# Fitting a minibinder around a tryptophan on an AraC-type domain

A tryptophan stands out from one helix of the target, a helix-turn-helix, AraC domain-containing protein from Chryseobacterium. Arginines and lysines flank it, and aliphatic side chains lie nearby.

The target sequence is: MALTRSGHIYPESGLANNELKVQEKIVIHQQDFEDYFHNHKPYLISTLKIEDLAITFNTNRQYLSKFISEVYKVNFNQYINSWRINEVNQLTSLKDNQDRSIEELSQMAGFGSVRSYWRAKKHIS

The starting minibinder, 94 residues long, is: PPSENLLLNAPMRFDRQHPGVEIAVLDEGEPPDPDKPVIYLSVLPVEDGDPRRARAIVYAPPDSIEAARAFADYLVRKMAEAGVPLDIEVRVIQ

Predicted complex (target, then binder):
């Protein structure tokens, strides 16, 4: 077992100074992660990959996948889709969207198809 | 296919008009969940992928048969407005 330092995960991005691999530790805090989603809405991009978020949080795919599974008890795709479902619900509540189809609303929320919306909705219910 | 999307758009509009009814969509070949009080729509493939025809099954929990038939009738009406004959049945979830 490696030495444990409470709350610290070392990034392996390779973008830091080449001589300073020892000291940089990055911990993702749940509230900061959720604030990013509220403010930037990355889930609206239908082709969003976990690697894109790992870059954003200066971490790696393995750490981010583990963070999501441990904190939220879901995988990456399920986490993203929960935000997309919430977005559809918010869009549906707007008066200007009363006549839009679920096909249109799901696309606006970042789903790649209306079938992917229905698949995601079943898992949340 | 355009006929499939007409069917897949229907549950949200129907649910707005019929509070207390929940409808979900199954993937092809996916069975309905007998433990949920949910009406399921399954859109089936048609022979040769003819975009002018549609097939579906509505799966009803035993306590929701009348709501499921109302939804099936709604689907037939909406598809008729689009000029798409719909072959549909209602099955009770056992």
């Amino acid at each position: 077992m490696a030495l444990t330092r409470s709350g610290h995960i070392y990034p392996e991005s390779g973008l830091a100074n080449n001589e300073l691999k020892v000291q940089e530790k990055i911990v993702i805090h749940q509230q900061d992660f959720e604030d990013y989603f509220h403010n930037h809405k990355p889930y609206l991009i239908s082709t969003l990959k976990i690697e894109d978020l790992a870059i954003t949080f200066n971490t790696n795919r393995q750490y981010l996948s583990k963070f999501i599974s441990e904190v939220y008890k879901v995988n990456f795709n399920q986490y993203i889709n929960s935000w997309r479902i919430n977005e559809v619900n918010q869009l549906t509540s707007l008066k200007d969207n009363q006549d839009r189809s679920i096909e249109e609303l799901s696309q606006m929320a970042g789903f790649g198809s209306v079938r992917s919306y229905w698949r995601a909705k079943k898992h949340i219910s | 296919p355009p006929s499939e999307n007409l069917l897949l758009n229907a549950p949200m509009r129907f649910d707005r008009q019929h509070p207390g009814v929940e409808i979900a969509v199954l993937d092809e070949g996916e069975p309905p969940d007998p433990d949920k009080p949910v009406i399921y729509l399954s859109v089936l493939p048609v022979e040769d992928g003819d975009p002018r025809r549609a097939r579906a099954i509505v799966y009803a929990p035993p306590d929701s048969i009348e709501a499921a038939r109302a939804f099936a009738d709604y689907l037939v009406r909406k598809m008729a407005e689009a000029g798409v004959p719909l072959d549909i049945e209602v099955r009770v979830i056992q």

Every structure and effect described here is predicted, and none comes from a binding experiment.

The binder meets this tryptophan, Trp118, and its surroundings with its first helix, its first strand and the following loop. The binder residues discussed lie between positions 4 and 30, and those numbered 92 or higher are the target's. Each step mutates the reference, the best design so far, and is compared with it.

## Step 1: Arg16→Ser

In the binder's helix, Arg16 hydrogen-bonds to the target backbone at Thr92 and Gln98. With serine the design ranks worse, so the start remains the reference. The variant has no reliable placement on the target, but serine is probably too short to reach that backbone.

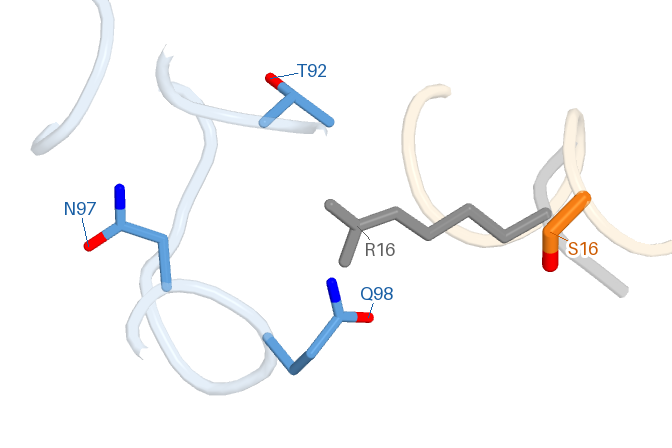
Arg16→Ser near Thr92, Asn97 and Gln98, with the old side chain in gray, the new one in orange and target residues in blue. These views use one predicted model apiece and draw its polar contacts as dashes; a bond that most other predictions lack is treated as absent in the text.

## Step 2: Glu4→Leu/Val25→Ala

Glu4 forms a salt bridge with target Arg115. Val25, on the strand, rests against Trp118 and hydrogen-bonds through its backbone to Lys122. Predicted affinity falls sharply, and the pair is dropped. No dependable complex emerges, and the lost charge, the reduced cover for Trp118 or both could be responsible.

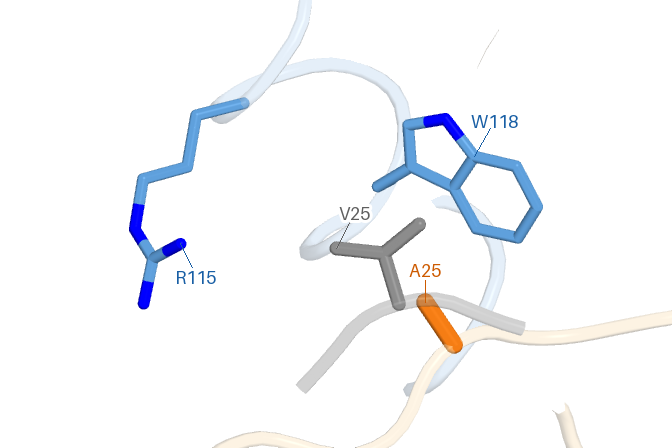
Val25→Ala beside target Arg115 and Trp118.

## Step 3: Val25→Tyr

Here the valine against Trp118 alone changes, becoming a large aromatic. This ranks far worse and is discarded. The bound geometry is uncertain, but a compact, β-branched residue suits a strand, and there may be no room for a tyrosine ring beside the indole.

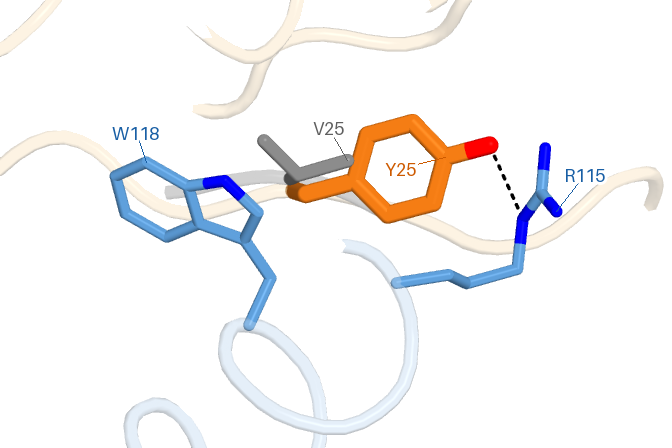
Val25→Tyr with target Arg115 and Trp118.

## Step 4: Asn9→Pro/Glu28→Gln

Asn9 lies against target Ser101 and Ile102 and hydrogen-bonds to the side chain and backbone of Glu103, while Glu28, in the loop, only grazes Arg115. The pair is predicted to weaken binding greatly and is not kept. Although the complex is unresolved, proline is the likelier cause, since it removes the hydrogen-bonding amide and tends to break helices.

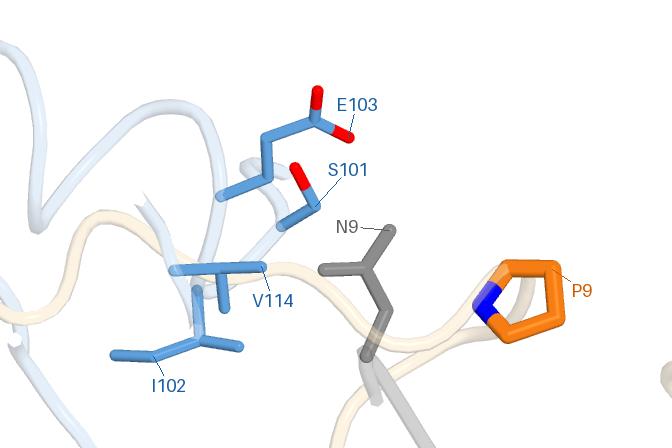
Asn9→Pro, overlaid on the earlier design's pose, near target Ser101, Ile102 and Glu103.

## Step 5: Leu8→Ala

Leu8 sits against target Val114, and its backbone hydrogen-bonds to Trp118. Trimming it makes predicted affinity fall steeply, so leucine stays. No convincing bound arrangement remains. Alanine could make the same backbone bond, which points to lost hydrophobic packing as the cost.

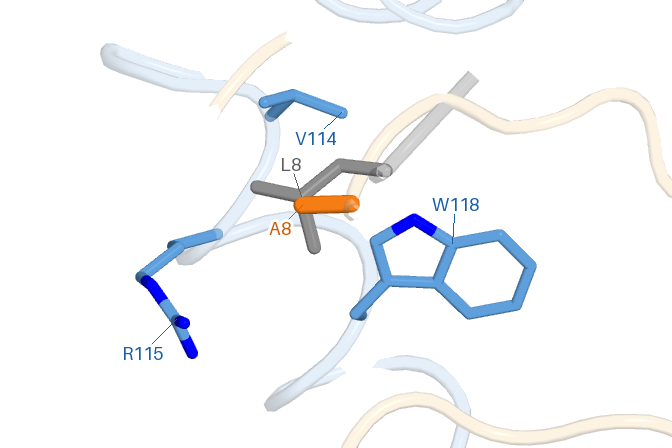
Leu8→Ala, superposed on the earlier design's pose, with target Val114, Arg115 and Trp118.

## Step 6: Asn9→Gln

The amide that hydrogen-bonds to target Glu103 moves outward by one methylene. The design ranks far worse and is set aside. Its contacts cannot be trusted, but with the chemistry preserved, length is the natural suspect: glutamine probably overshoots a close fit against Ser101 and Ile102.

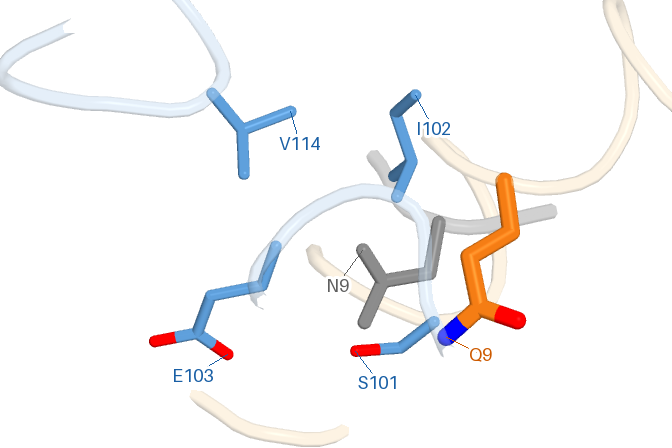
Asn9→Gln among target Ser101, Ile102, Glu103 and Val114.

## Step 7: Asn5→Leu/Leu8→Trp

Asn5 touches target Glu103 and hydrogen-bonds to it, and Leu8, a helical turn along, meets Val114. A large fall in predicted affinity leaves the reference unchanged. The variant docks in no definite way. Leucine cannot replace the hydrogen bond and tryptophan may crowd the target helix, but these effects cannot be separated.

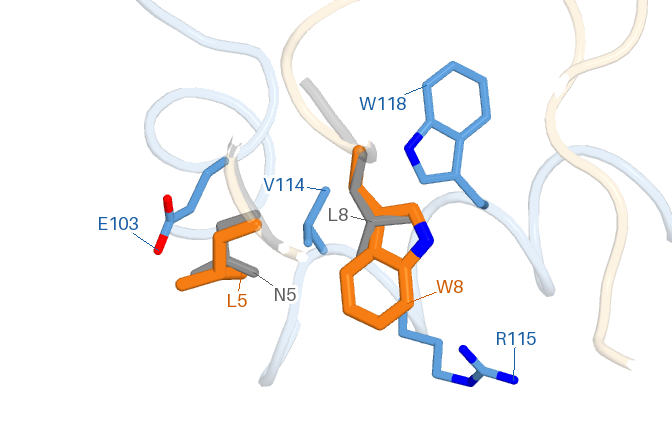
Asn5→Leu/Leu8→Trp facing target Glu103, Val114, Arg115 and Trp118.

## Step 8: Asp27→Asn/Glu30→Gly

Both loop acids make salt bridges, Asp27 with target Arg115 and Arg119, and Glu30 with Lys122. Neutralizing them is predicted to weaken binding severely, and the acids are retained. There is no reliable structure to inspect, though the loop has presumably lost much of its attraction to this basic surface.

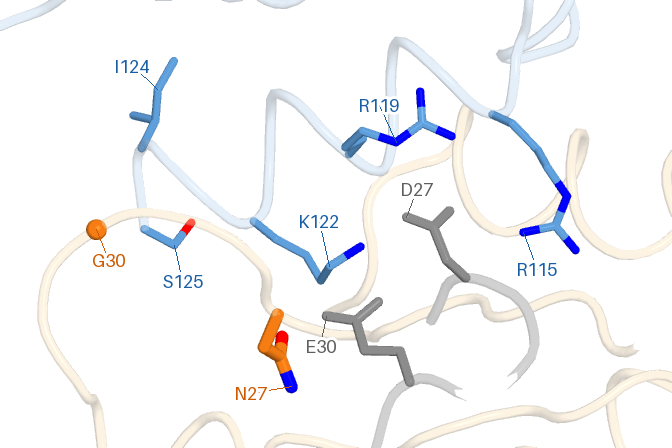
Asp27→Asn/Glu30→Gly, placed on the earlier design's pose, near target Arg115, Arg119 and Lys122.

## Step 9: Leu8→Phe/Glu30→Gln

The leucine against target Val114 becomes aromatic, and the glutamate paired with Lys122 becomes neutral. Together they rank far worse, and neither is adopted. With the binding mode uncertain, an ill-fitting ring and a missing salt bridge are both plausible causes.

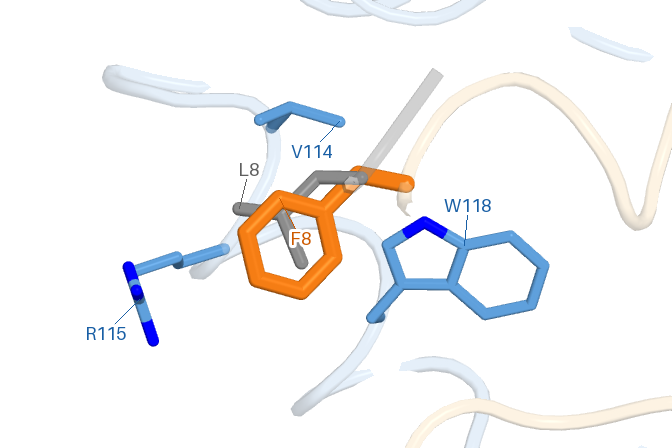
Leu8→Phe next to target Val114, Arg115 and Trp118.

## Step 10: Glu4→Ala/Leu26→Ile

Both original residues hold target Arg115, Glu4 by a salt bridge and Leu26 through its backbone. Predicted affinity falls a long way, and the reference stands. The variant cannot be placed with confidence. Losing the acid, as in step 2, may be the cause, although β-branching at position 26 could also reshape the loop.

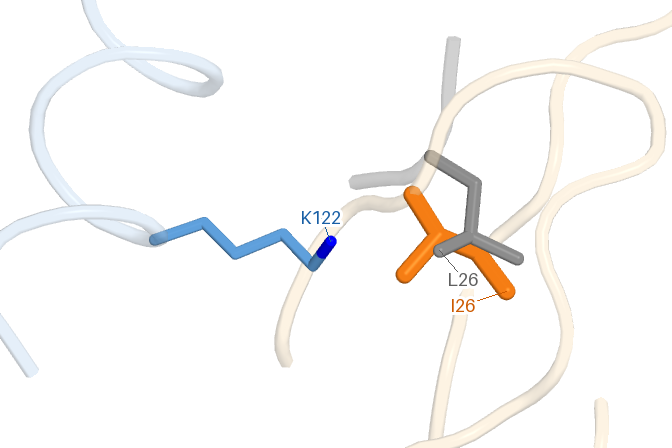
Leu26→Ile shown with target Lys122.

## Step 11: Asp27→Trp

A bulky, neutral indole replaces the carboxylate that bridges target Arg115 and Arg119. The result ranks far worse and is abandoned. No clear complex is predicted. Tryptophan can stack against arginine, but here that apparently cannot substitute for a negative charge.

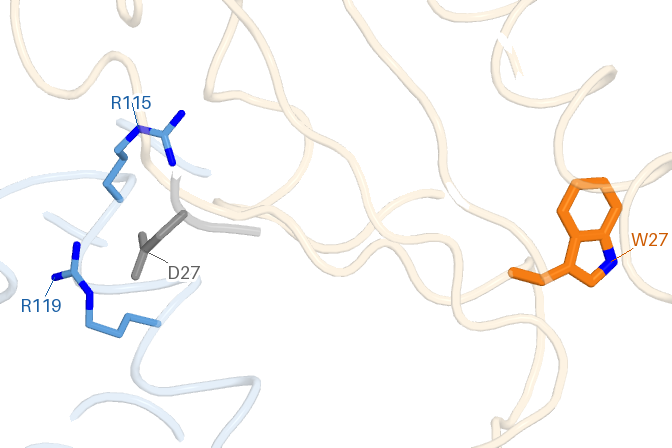
Asp27→Trp, overlaid on the earlier design's pose, with target Arg115 and Arg119.

## Step 12: Asn5→Asp/Ile23→Met

Asn5 hydrogen-bonds to target Glu103, while Ile23, on the strand, just brushes Trp118. Predicted affinity falls, so the pair goes no further. The new contacts are undetermined. Aspartate would face another acid, making repulsion a reasonable guess, though the methionine may contribute.

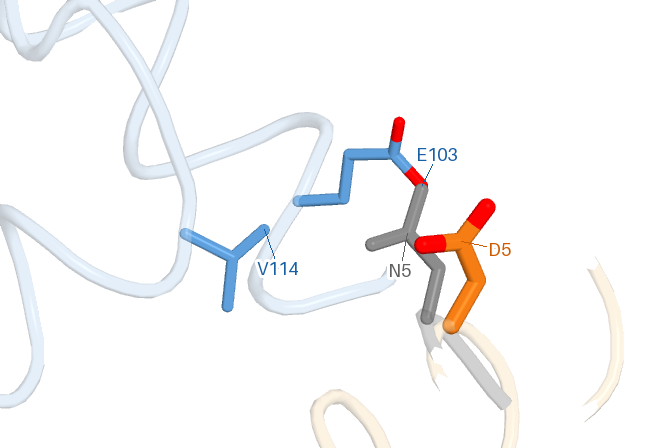
Asn5→Asp beside target Glu103 and Val114.

## Step 13: Met12→Ile

Met12 reaches from the helix to target Ile102 and Leu105. Isoleucine ranks worse, and the starting design is still the reference. The docking is unreliable, but hydrophobicity alone seems insufficient: a shorter, branched side chain may fail to reach across this patch.

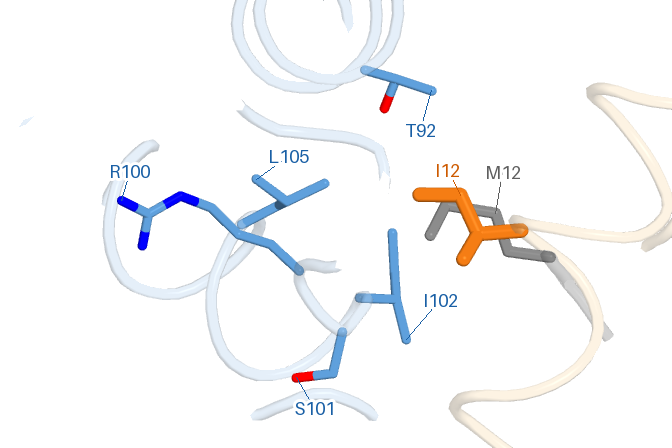
Met12→Ile near target Thr92, Ile102 and Leu105.

## Step 14: Met12→Trp/Asp15→Glu

The methionine on Ile102 and Leu105 becomes an indole, and Asp15, which has no lasting target contact, gains a methylene. Predicted affinity rises sharply, and this design becomes the reference.

Trp12 keeps Ile102 and Leu105 and adds Thr92 and Trp118, while Glu15 forms a salt bridge with Lys121. The indole probably fills space that methionine leaves open, and the longer acid seems to bring its charge within reach. Neither can be credited alone.

Their binder neighbors adjust as well. Leu8 now touches Arg115, and Arg13 trades the backbone of Asp99 for that of Gln98 and Arg100. Asn9 loses its contact with Ser101, and Arg16 its hydrogen bond to Thr92.

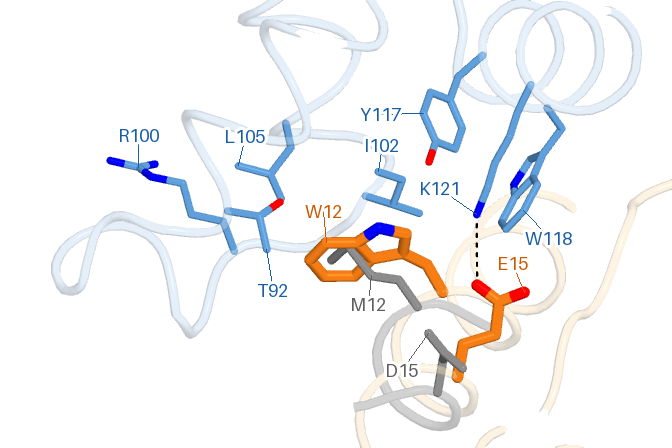
Met12→Trp/Asp15→Glu with target Thr92, Ile102, Leu105, Trp118 and Lys121.

## Step 15: Asn9→Asp

In the new reference, Asn9 touches target Ile102 and hydrogen-bonds to Glu103. Aspartate is predicted to strengthen binding and is carried forward.

Asp9 gives up the Glu103 bonds, lies against Ser101 and Ile102, and hydrogen-bonds to the Ile102 backbone. A short carboxylate suits the exposed backbone NH groups at the start of a helix, which may explain why it fares better than glutamine or proline. Elsewhere, binder Glu22 gains a hydrogen bond to Ser125, Asp27 settles against Arg119, and Arg13 releases Gln98.

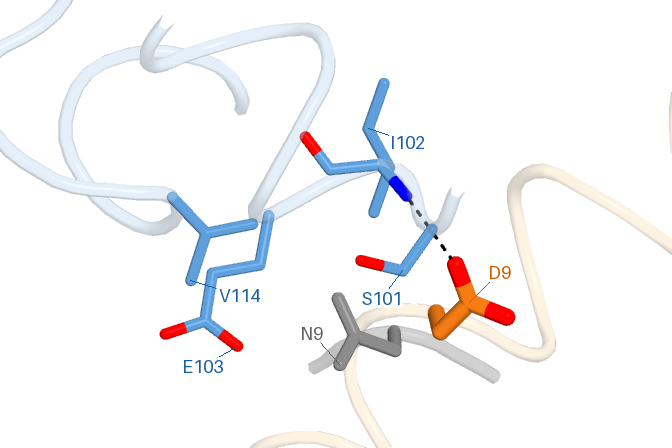
Asn9→Asp beside target Ser101, Ile102 and Glu103.

## Step 16: Asp27→Glu

Asp27 pairs with target Arg115 and Arg119 and also leans on the latter. Lengthening it leaves predicted affinity about the same, and the reference keeps aspartate. Glu27 retains the salt bridges without the packing, which suggests that charge matters more than exact length beside these flexible arginines.

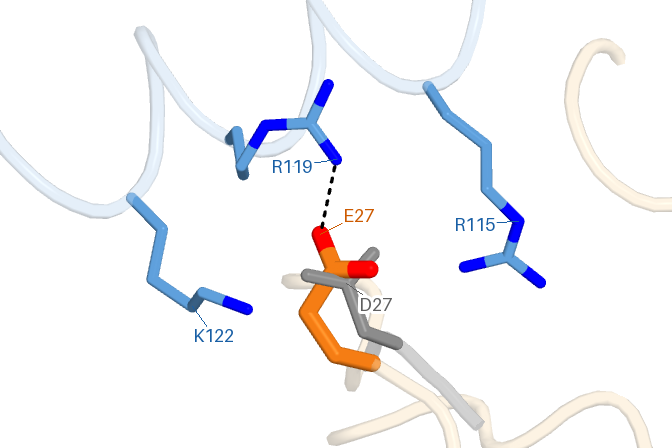
Asp27→Glu with target Arg115, Arg119 and Lys122.

## Step 17: Ala24→Gly/Glu28→Gln

Ala24, on the strand, touches target Lys122, and Glu28 has only a glancing contact with Arg115. The ranking is essentially unchanged, so the reference stays. Neither new residue holds a steady contact, and the bond from binder Glu22 to Ser125 disappears. These peripheral interactions appear to contribute little.

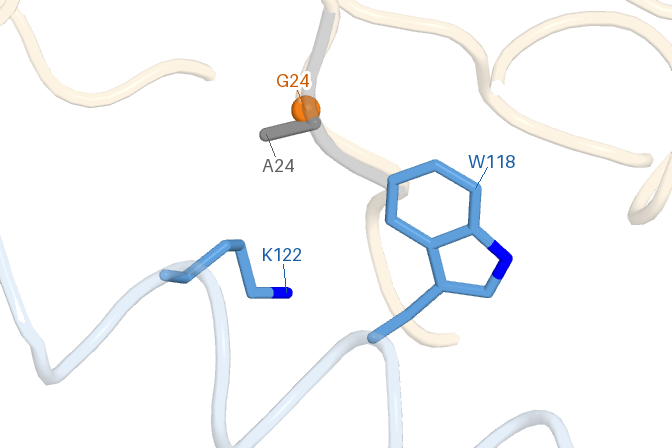
Ala24→Gly near target Trp118 and Lys122.

## Step 18: Leu8→Tyr/Ile23→Lys

Leu8 now nestles against target Val114 and Trp118, while Ile23 skims Trp118 and Lys121. Predicted affinity falls heavily, and both mutations are rejected.

Tyr8 keeps Val114 and the backbone bond to Trp118, but exchanges packing against that indole for contact and a hydrogen bond with Arg115. The binder also loses Trp12's contact with Tyr117, Glu15's bridge to Lys121 and Leu26's backbone bond to Arg115. The ring may push the helices apart, consistent with the other aromatics tried here, and Lys23 may repel Lys121.

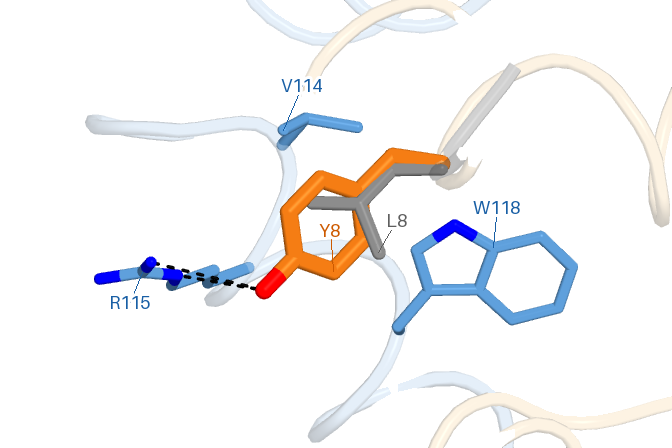
Leu8→Tyr among target Val114, Arg115 and Trp118.

## Step 19: Pro11→Ala/Ala24→Leu

Pro11, within the helix, rests on target Trp118, and Ala24 meets Lys122. The pair ranks better and becomes the reference.

Ala11 and Leu24 keep the same partners, so their own contacts do not explain the gain. Elsewhere Glu4 packs against Arg115, Asn5 reaches Val114 and Trp12 hydrogen-bonds to Tyr117, while Asp27 loses its packing against Arg119. Removing proline may regularize the helix, and leucine may cover more of the lysine's aliphatic stem, but their shares are unknown.

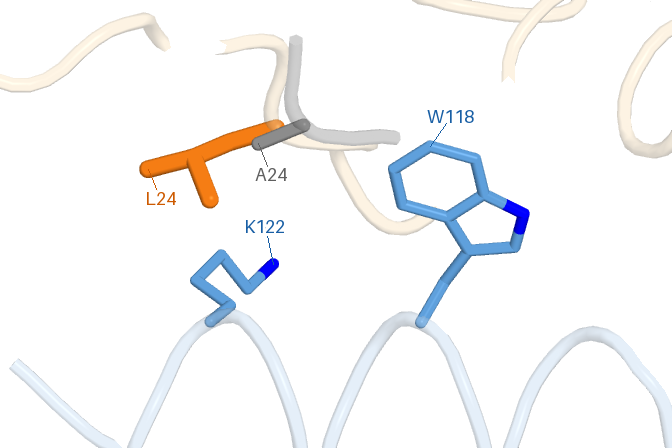
Ala24→Leu beside target Trp118 and Lys122.

## The design with Asn9→Asp/Pro11→Ala/Met12→Trp/Asp15→Glu/Ala24→Leu

The best design overall combines steps 14, 15 and 19. It ranks far better than the start, and its interface is predicted with confidence.

Its sequence is: PPSENLLLDAAWRFERQHPGVEILVLDEGEPPDPDKPVIYLSVLPVEDGDPRRARAIVYAPPDSIEAARAFADYLVRKMAEAGVPLDIEVRVIQ

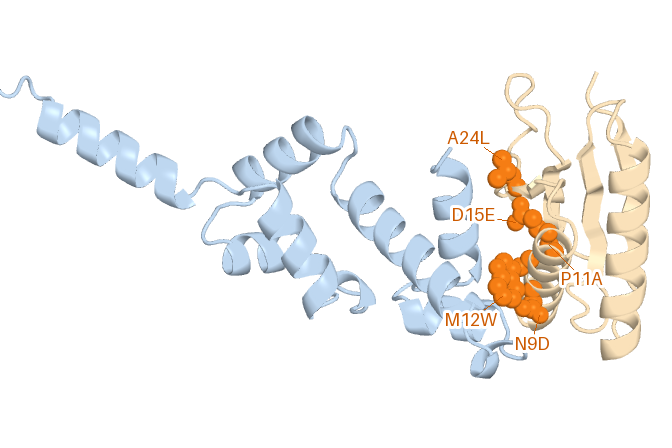
The whole final complex, with the target in pale blue, the binder in pale orange and side chains that differ from the start as orange spheres.

## What the predictions favor

The predictions favor a fitted hydrophobic collar around target Trp118. Binder position 12 accommodates a tryptophan that spans from Ile102 and Leu105 to Tyr117 and Trp118, whereas positions 8 and 25 prefer leucine and valine. Ala11 and Leu24 are favored as a pair.

Beside that core, short polar side chains are preferred, with aspartate at 9 for the Ile102 backbone and asparagine at 5 for Glu103. Position 16 benefits from arginine's reach toward Thr92 and Gln98. Acids at 4, 15, 27 and 30 complement the target's Arg115, Arg119, Lys121 and Lys122, although only position 27, where either acid serves, is tested alone.

The changes to avoid, on these predictions, are alanine or aromatics at 8 and 25, proline or glutamine at 9, shorter side chains at 12 and 16, and removal of the acids that pair with the target's basic helix.